# Designing a minibinder against a type 11 methyltransferase domain

The target was a methyltransferase type 11 domain-containing protein from the Microgenomates group, and the sequence used may represent one domain of it. The binding site combined a largely hydrophobic helical surface with a neighboring loop.

Target sequence: MALANITSVYRARLITSIYNKWIKGGEYVLDVGCGTGIVGYELQKNIKIKVHGCDIDKYLIVPIPFTKMNQVDKLPFENNTFNMVMFSDVLHHVEYENQEKLIMESLRVAKVVLLFELRPTPIGKLFDYLINKIHNPRMSIPFTYRTESEWKILFKKMRLKWEIEDVPTPRWYPFSHVAFKLTKKLVKF

Starting binder sequence: DDDDDDDDDDDEEREELRKLVEEAMKAAYEVIKEELSDGDPDNDVDIAFYVLVFIVAIALLYRLQ

A model of the two together, with the target as the first chain:
């Protein structure tokens, strides 16, 4: 528990350094798969955004607004409720077919999706597995990784535009991340 | 409708974990080699981390036999 909290704060610092390029301040942002809420809570402080968390169950340990998801592939919000949706290390624990559905749902409730995702390096995958096994020893959760190229293939299939940023980390940090900003392609005329 | 399939799922998960641990061990070894050939003493923390990963991976492979 304490280890997961420490890594979430460090992750929030990494995310802050990248998302400052894409977030101006004042945006209403949905944090899908918010977990403990630490990432979203830290981003509220660092970037001056308003975060609303959602997840299939409530695991929050910080004071952010929360809505429970009743289905893994649907968001219980009206069209265009948020300025942005963010996924922070979530989609690699969502079945592949639901990853696409959830990104499309996110583009219904907002115009921009921010994706902070694990590159599937062997050491990163091992740490991801071990951390989740400690927290969920009885439950099987998916480990559904995509490489940077596989993400781009999916976004092209979905007719999305993307911007991409590498996430620099010390070599002793076990996780390597990539960040994407996703929008729908504009229809010419 | 047959509940006996649980054993097959455990074996597949165990094999997938073994493969992942082997891949992680190899990746750690390659980083250790690269950092040692560089000779930069500022790399000592990095080397120590990856040596730890290597040792943990060996222990996991032993338990997964």
């Amino acid at each position: 528990m304490a280890l997961a909290n420490i890594t979430s704060v460090y992750r929030a610092r990494l995310i802050t350094s990248i998302y400052n390029k894409w977030i101006k301040g004042g945006e209403y942002v949905l944090d899908v798969g918010c977990g403990t809420g630490i990432v979203g809570y830290e981003l509220q402080k660092n970037i001056k955004i308003k975060v609303h968390g959602c997840d299939i169950d409530k695991y929050l340990i910080v004071p952010i607004p929360f809505t429970k998801m009743n289905q893994v592939d649907k968001l219980p919000f009206e069209n265009n409720t948020f300025n942005m949706v963010m996924f922070s290390d979530v989609l690699h624990h969502v079945e592949y077919e639901n990853q696409e559905k959830l990104i499309m749902e996110s583009l219904r409730v907002a115009k921009v999706v921010l994706l902070f995702e694990l590159r599937p390096t062997p050491i990163g995958k091992l740490f991801d597995y071990l951390i989740n096994k400690i927290h969920n020893p009885r439950m099987s959760i998916p480990f559904t990784y995509r490489t940077e190229s596989e993400w781009k293939i999916l976004f092209k299939k979905m007719r999305l535009k993307w911007e991409i940023e590498d996430v620099p980390t010390p070599r002793w940090y076990p996780f390597s991340h990539v960040a994407f900003k996703l929008t729908k392609k504009l229809v010419k005329f | 409708d047959d509940d006996d399939d649980d054993d097959d799922d455990d074996d597949e998960e165990r094999e997938e974990l073994r493969k992942l641990v082997e891949e992680a061990m190899k990746a750690a070894y390659e980083v250790i080699k690269e950092e040692l050939s560089d000779g930069d003493p500022d790399n000592d923390v990095d080397i120590a981390f990856y040596v730890l990963v290597f040792i943990v991976a060996i222990a996991l492979l032993y338990r997964l036999q």

The binder had 65 residues, so every higher residue number belongs to the target. The target's helical surface presented Pro122, Ile123, Lys125, Leu126, Phe127, Tyr129, Leu130 and Lys133, and its loop presented Arg171, Trp172 and Pro174. The binder's first helix lay along the helical surface and reached Arg171, while its second met Ile123, Phe127 and the loop.

All structures and outcomes were computed, not measured, with each effect inferred by comparing predicted interfaces. Every trial mutated the incumbent, the best design up to that point, and only a variant that surpassed it was carried forward.

## Trial 1: E13L/L20W/E23M/V31Q

Checked in silico, E13L/L20W/E23M/V31Q looked like a downgrade. In the binder's first helix, Leu20 had rested against target Pro122, Lys125 and Leu126, and Glu23 against Pro122. Glu13 and Val31 had only grazed Tyr129 and Arg171. The variant could not be placed reliably. Tryptophan may have been too large for position 20, but none of the mutations could be singled out.

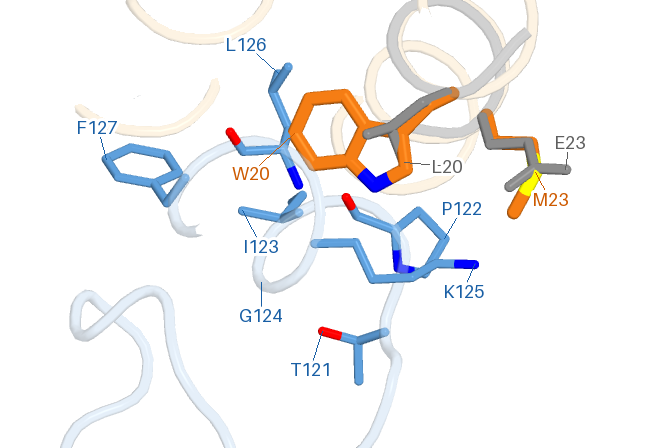
L20W and E23M overlaid on the incumbent's pose near target Pro122, Lys125 and Leu126, with old side chains gray, new ones orange and target residues blue. Here and below, any dashes link polar atoms that lie close in one sampled model; the text follows the consensus of the predictions, so the two can differ.

## Trial 2: D38E/D46S

Given D38E/D46S, the model expected improved binding, and this variant became the incumbent. Binder Asp38 had made no lasting contact, whereas Glu38, longer by one methylene, formed a salt bridge with target Arg171. On the second helix, Asp46 had skimmed Arg171 and Trp172, and the small, neutral Ser46 settled against Arg171.

Binder Asn43 also gained a hydrogen bond to that arginine, while Glu34 lost its salt bridge and Tyr50 its packing there. The pair seemed to arrange better partners around Arg171, although their separate contributions were unknown.

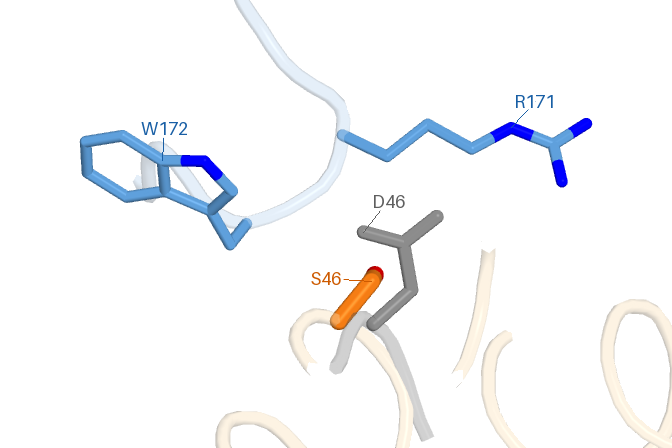
D46S beside target Arg171 and Trp172.

## Trial 3: F49Y

With F49Y, the binder's affinity was predicted to fall. Phe49, on the second helix, had nestled among target Phe127, Trp172 and Pro174, but Tyr49 kept only Trp172. A new hydrogen bond from binder Glu13 to target Tyr129 did not compensate. Tyrosine adds just a hydroxyl, so this nonpolar recess probably had little room for an extra polar group.

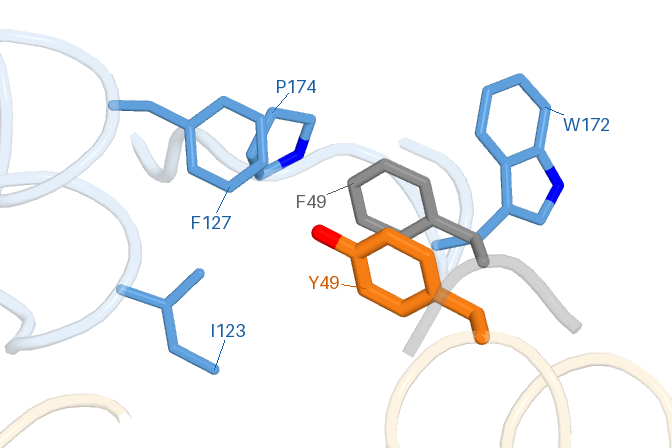
F49Y among target Ile123, Phe127, Trp172 and Pro174.

## Trial 4: E23P/A27L/E38N/Y50K

In silico, E23P/A27L/E38N/Y50K appeared to be a large step down. Binder Glu23 and Ala27 had covered target Pro122, with Ala27 also meeting Ile123. Glu38 had paired with Arg171, and Tyr50 had contacted Ile123 and hydrogen-bonded to the Arg171 backbone. No dependable complex emerged. Proline disrupts helices, asparagine cannot form a salt bridge, and lysine brought positive charge near an arginine, so several causes were plausible.

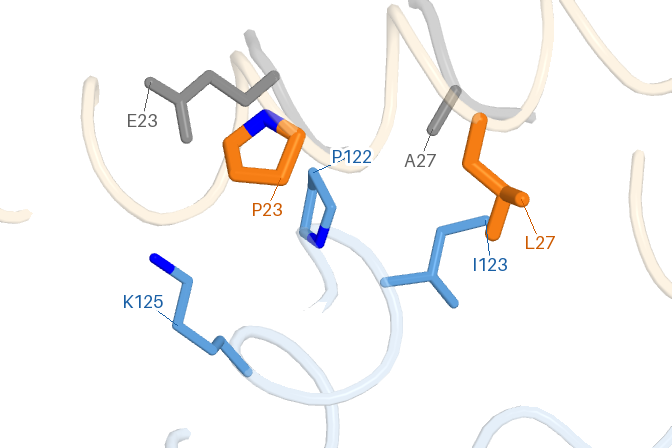
A27L and E23P overlaid on the incumbent's pose near target Pro122, Ile123 and Lys125.

## Trial 5: E23F

For E23F, the model anticipated sharply diminished binding. Binder Glu23 had leaned on target Pro122, close to Lys125, and this mutation alone left the binding mode uncertain. Although aromatic rings often stack well on proline, this position apparently did not suit a bulky, uncharged ring.

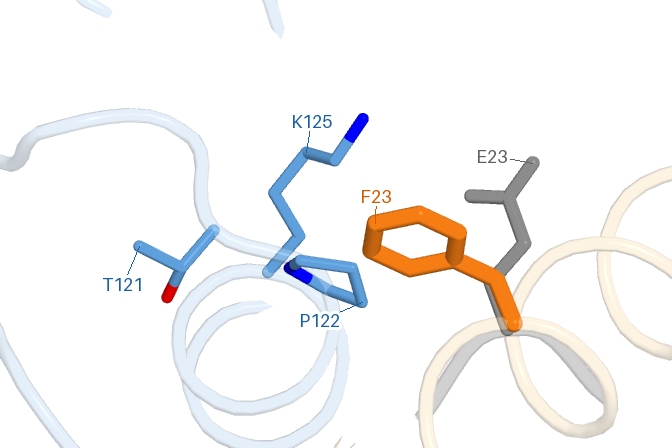
E23F overlaid on the incumbent's pose beside target Thr121, Pro122 and Lys125.

## Trial 6: E35D/N43W/S46R/F49L

A binder carrying E35D/N43W/S46R/F49L was predicted to lose much of its affinity. Glu35, Asn43 and Ser46 had engaged target Arg171 through a salt bridge, a hydrogen bond and packing, respectively, and Phe49 had filled the adjacent recess. The model found no convincing placement. A shorter acid, a bulky indole and a like charge could each have disturbed Arg171's surroundings, and leucine offered less surface than phenylalanine.

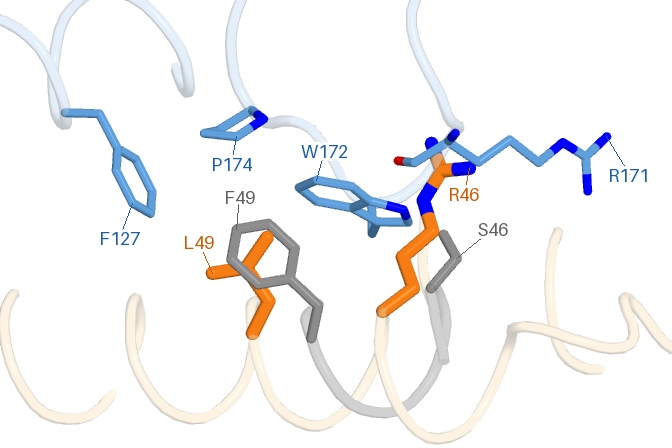
F49L and S46R near target Phe127, Arg171, Trp172 and Pro174.

## Trial 7: E23D

The computed comparison made E23D look like a wash, and the incumbent stayed. Binder Asp23 touched target Pro122 as glutamate had. Leu20 gained contact with target Tyr129, while Ala24 lost Pro122. Set beside E23F, this suggested that modest size or negative charge mattered more here than exact length.

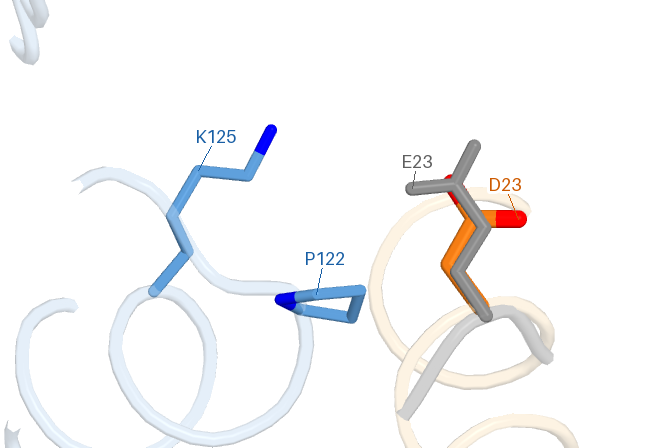
E23D beside target Pro122 and Lys125.

## Trial 8: S46G/Y50D

Given S46G/Y50D, the model expected far weaker binding. Binder Ser46 had lain against target Arg171, and Tyr50 had spanned Ile123 and the Arg171 backbone. The variant's position was unresolved. Glycine removes a side chain and loosens helices, while aspartate is a poor neighbor for isoleucine, so either mutation might have been responsible.

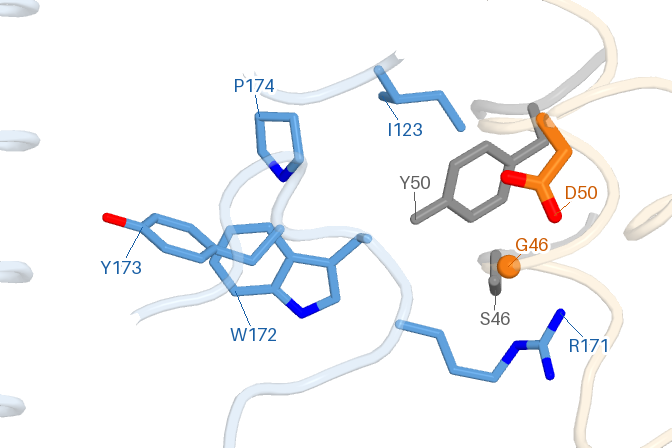
Y50D and S46G near target Ile123, Arg171 and Trp172.

## Trial 9: E13Y/E35Q/S46H/F49L

With E13Y/E35Q/S46H/F49L, predicted affinity dropped steeply. Binder Glu13 and Glu35 had formed salt bridges with target Lys133 and Arg171, at opposite ends of the site, and neither replacement was charged. Histidine also added bulk where Ser46 had met Arg171, and leucine replaced the ring beside Phe127, Trp172 and Pro174. With no trustworthy complex to inspect, these explanations could not be separated.

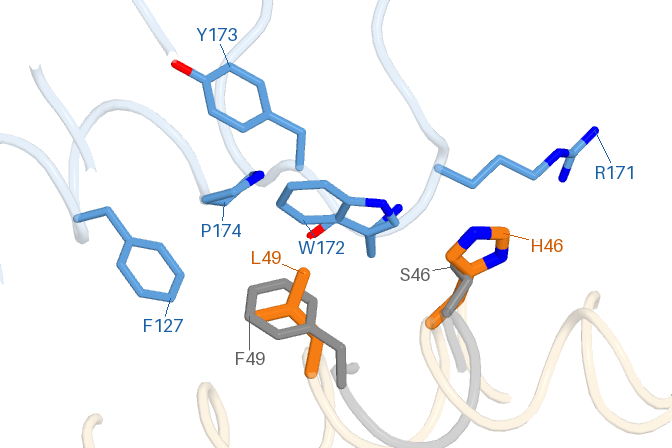
F49L and S46H near target Phe127, Arg171, Trp172 and Pro174.

## Trial 10: L20I/A24G

Tested in silico, L20I/A24G looked like a major downgrade. Binder Leu20 had contacted target Lys125 and Leu126, and the methyl of Ala24 had fitted against Pro122, Ile123 and Leu126. The model could not settle on a binding mode. Although the mutations seem mild, β-branched isoleucine and flexible glycine both favor helices less than the residues they replaced, and glycine also removed that methyl.

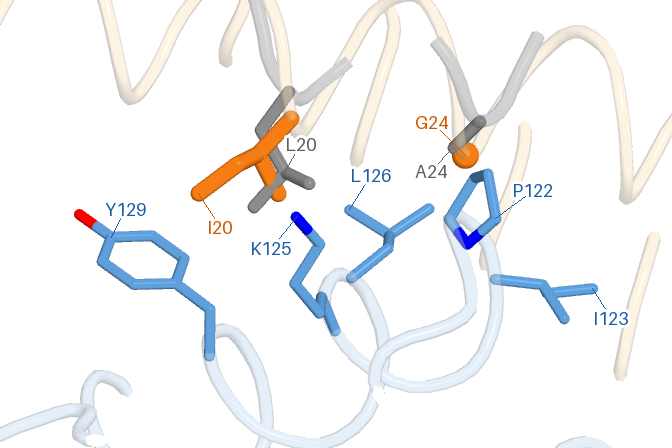
L20I and A24G near target Pro122, Ile123, Lys125 and Leu126.

## Trial 11: A28P/V45I/S46D/Y50F

For A28P/V45I/S46D/Y50F, the model expected greatly diminished binding. Binder Ala28 and Val45 had only brushed target Ile123 and Trp172. S46D restored the starting residue beside Arg171, and Y50F removed the hydroxyl from a residue that had hydrogen-bonded to the Arg171 backbone. No reliable pose resulted. Proline within the first helix was a likely liability, so little could be concluded about the other mutations.

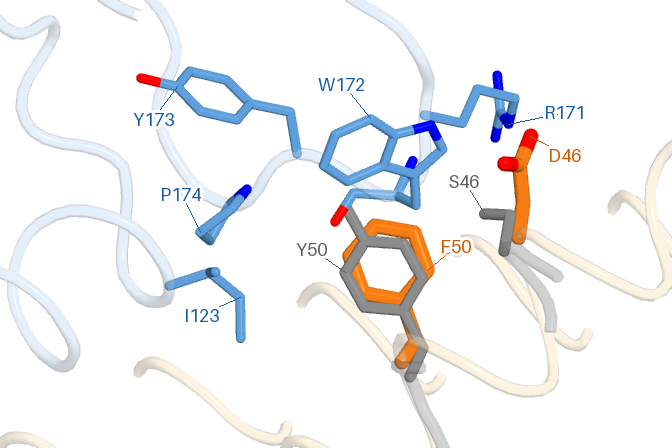
Y50F and S46D near target Ile123, Arg171 and Trp172.

## Trial 12: E23D/L60Y

Carrying E23D/L60Y, the binder was predicted to have much lower affinity. Glu23 had rested on target Pro122, and Leu60, late in the second helix, had just reached Leu130. The variant could not be positioned with confidence. Because E23D alone had been roughly neutral in the same incumbent, L60Y was implicated, by itself or in combination. Leu60's faint contact did not explain so large an effect.

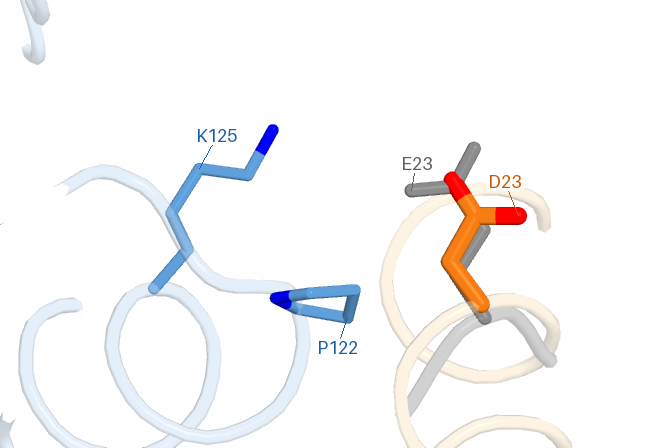
E23D next to target Pro122 and Lys125.

## Trial 13: D5F/E16H/S37A/Y50H

Checked in silico, D5F/E16H/S37A/Y50H looked like an upgrade, and it became the incumbent. Binder Glu16 had lacked a stable partner, but His16 lay against target Tyr129, which Leu20 now also contacted. His50 only grazed Ile123 and Arg171, giving up tyrosine's packing and backbone hydrogen bond, and Ala24 lost Pro122. Positions 5, in a loop, and 37, in the first helix, made no persistent target contact before or after.

Fuller coverage of the Tyr129 ring was a plausible source of the gain, though no mutation was isolated. Tyr50's hydrogen bond was evidently dispensable in this setting.

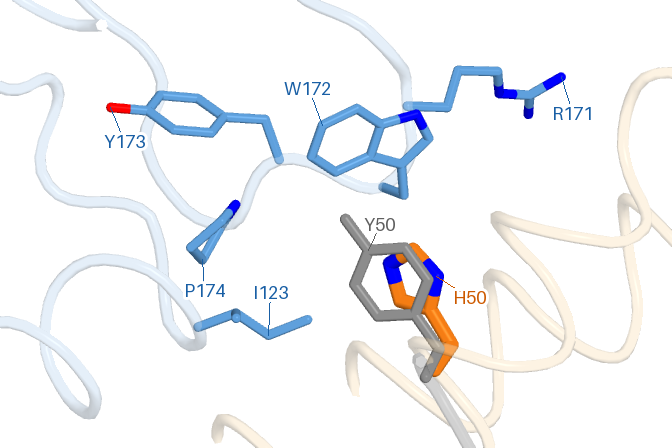
Y50H near target Ile123, Arg171 and Trp172.

## Trial 14: A24V/A27M/E38Y/N43Q

Given A24V/A27M/E38Y/N43Q, the model expected much poorer binding. Binder Val24 added target Pro122 to alanine's contacts with Ile123 and Leu126, but Met27 kept Pro122 and lost Ile123. Tyr38 gave up the salt bridge to Arg171, and Gln43, like Asn43 in this incumbent, scarcely reached that residue.

Binder Leu20 shifted from Tyr129 to Pro122, and Glu35 no longer lay against Arg171. Larger side chains may have displaced the first helix just as its hold on the arginine weakened.

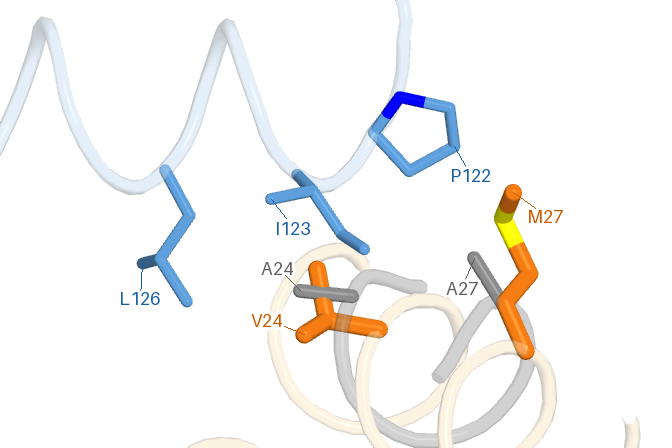
A24V and A27M near target Pro122, Ile123 and Leu126.

## Trial 15: A28Y/N43Q

With A28Y/N43Q, affinity was predicted to fall sharply. Binder Ala28 and Asn43 had been only marginally in touch with target Ile123 and Arg171, and the variant yielded no credible pose. The old contacts did not explain this, although tyrosine may have needed more room than position 28 offered.

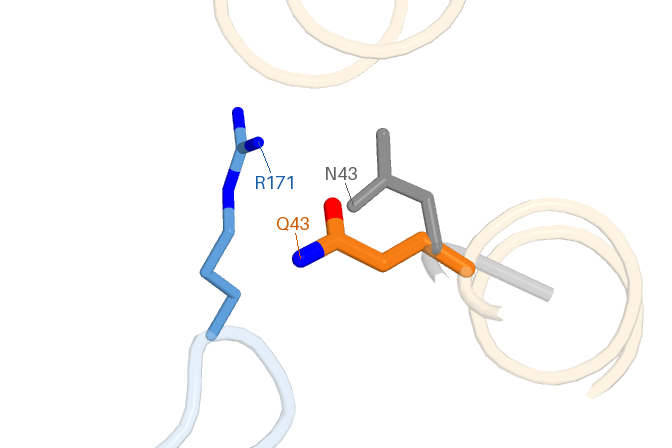
N43Q overlaid on the incumbent's pose beside target Arg171.

## Trial 16: V21P/E23D/E34K/F49P

In silico, V21P/E23D/E34K/F49P appeared to be a severe downgrade. Binder Val21 had skimmed target Leu126, Glu23 had skimmed Pro122 and Lys125, and Glu34 had skimmed Arg171. Phe49 had sat firmly among Phe127, Trp172 and Pro174. No dependable placement was found. A proline in each helix, the missing ring and a charge reversal near Arg171 could all have contributed.

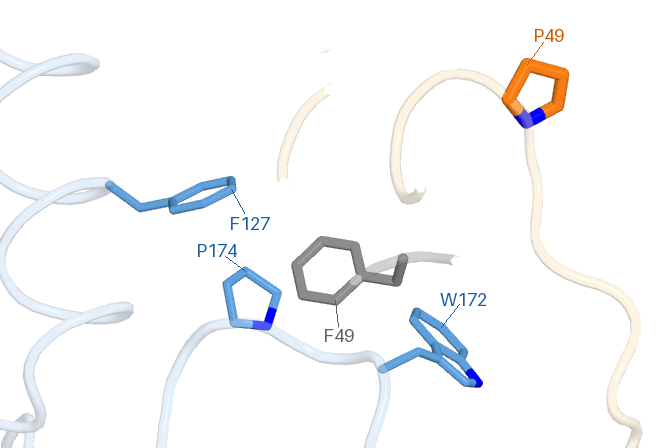
F49P overlaid on the incumbent's pose among target Phe127, Trp172 and Pro174.

## Trial 17: V31Q

For V31Q, the model anticipated improved binding, and the mutation was kept. Binder Val31 had made no consistent contact, whereas Gln31 just reached target Arg171. Val53 gained contact with target Ile123, and Leu20 lost Lys125. Glutamine is longer, more polar and more favorable to helices than valine, which may have helped, but so light a touch did not fully explain the gain. The same mutation had been part of the losing set in trial 1, showing that a group's outcome need not apply to each member.

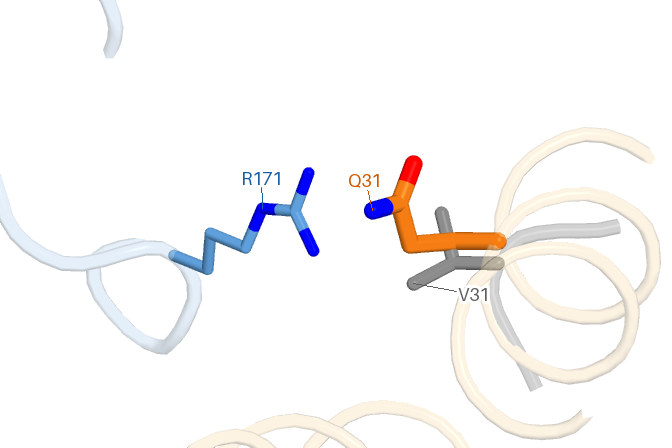
V31Q beside target Arg171.

## The resulting design

The best design came from trial 17 and carried D5F/E16H/V31Q/S37A/D38E/D46S/Y50H. It was predicted to bind far better than the starting design, with a confidently modelled interface.

Final binder sequence: DDDDFDDDDDDEEREHLRKLVEEAMKAAYEQIKEELAEGDPDNDVSIAFHVLVFIVAIALLYRLQ

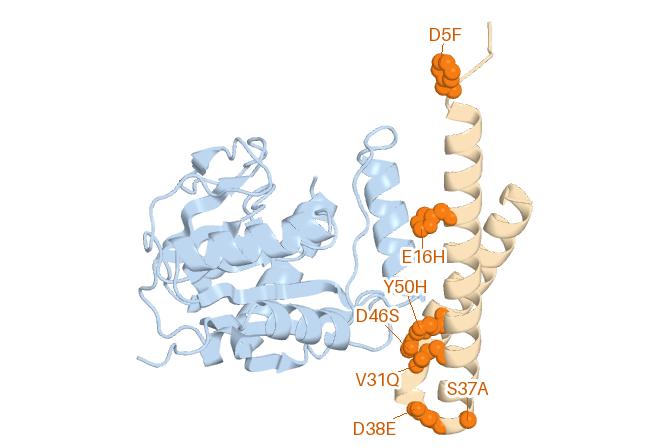
The final complex, with the target pale blue, the binder pale orange and side chains that differ from the start shown as orange spheres.

## What the target wants from a binder

The predictions favored a nonpolar center flanked by acidic and polar residues. Binder Phe49 occupied the recess formed by target Phe127, Trp172 and Pro174, where even tyrosine was a poorer fit. Val45 met Trp172, Val53 met Ile123 and Phe127, and the small Ala24 and Ala27 lay close over Pro122, Ile123 and Leu126.

At one end, target Arg171 was best served by glutamates at binder positions 35 and 38, a hydrogen bond from Asn43, a small serine at 46 and glutamine at 31. At the other, His16, Leu17 and Leu20 covered target Tyr129, while Glu13 hydrogen-bonded to it and paired with Lys133. Position 23 suited an acid, with Glu23 touching Pro122 and forming a salt bridge with Lys125.

The clearest mutations to avoid were phenylalanine at 23 and tyrosine at 49, each tested alone, followed by tyrosine at 60. With less certainty, because they came in combinations, the predictions also disfavored proline or glycine within the helices, added bulk at 24, 27 and 28, and lost acids or new positive charges around target Arg171.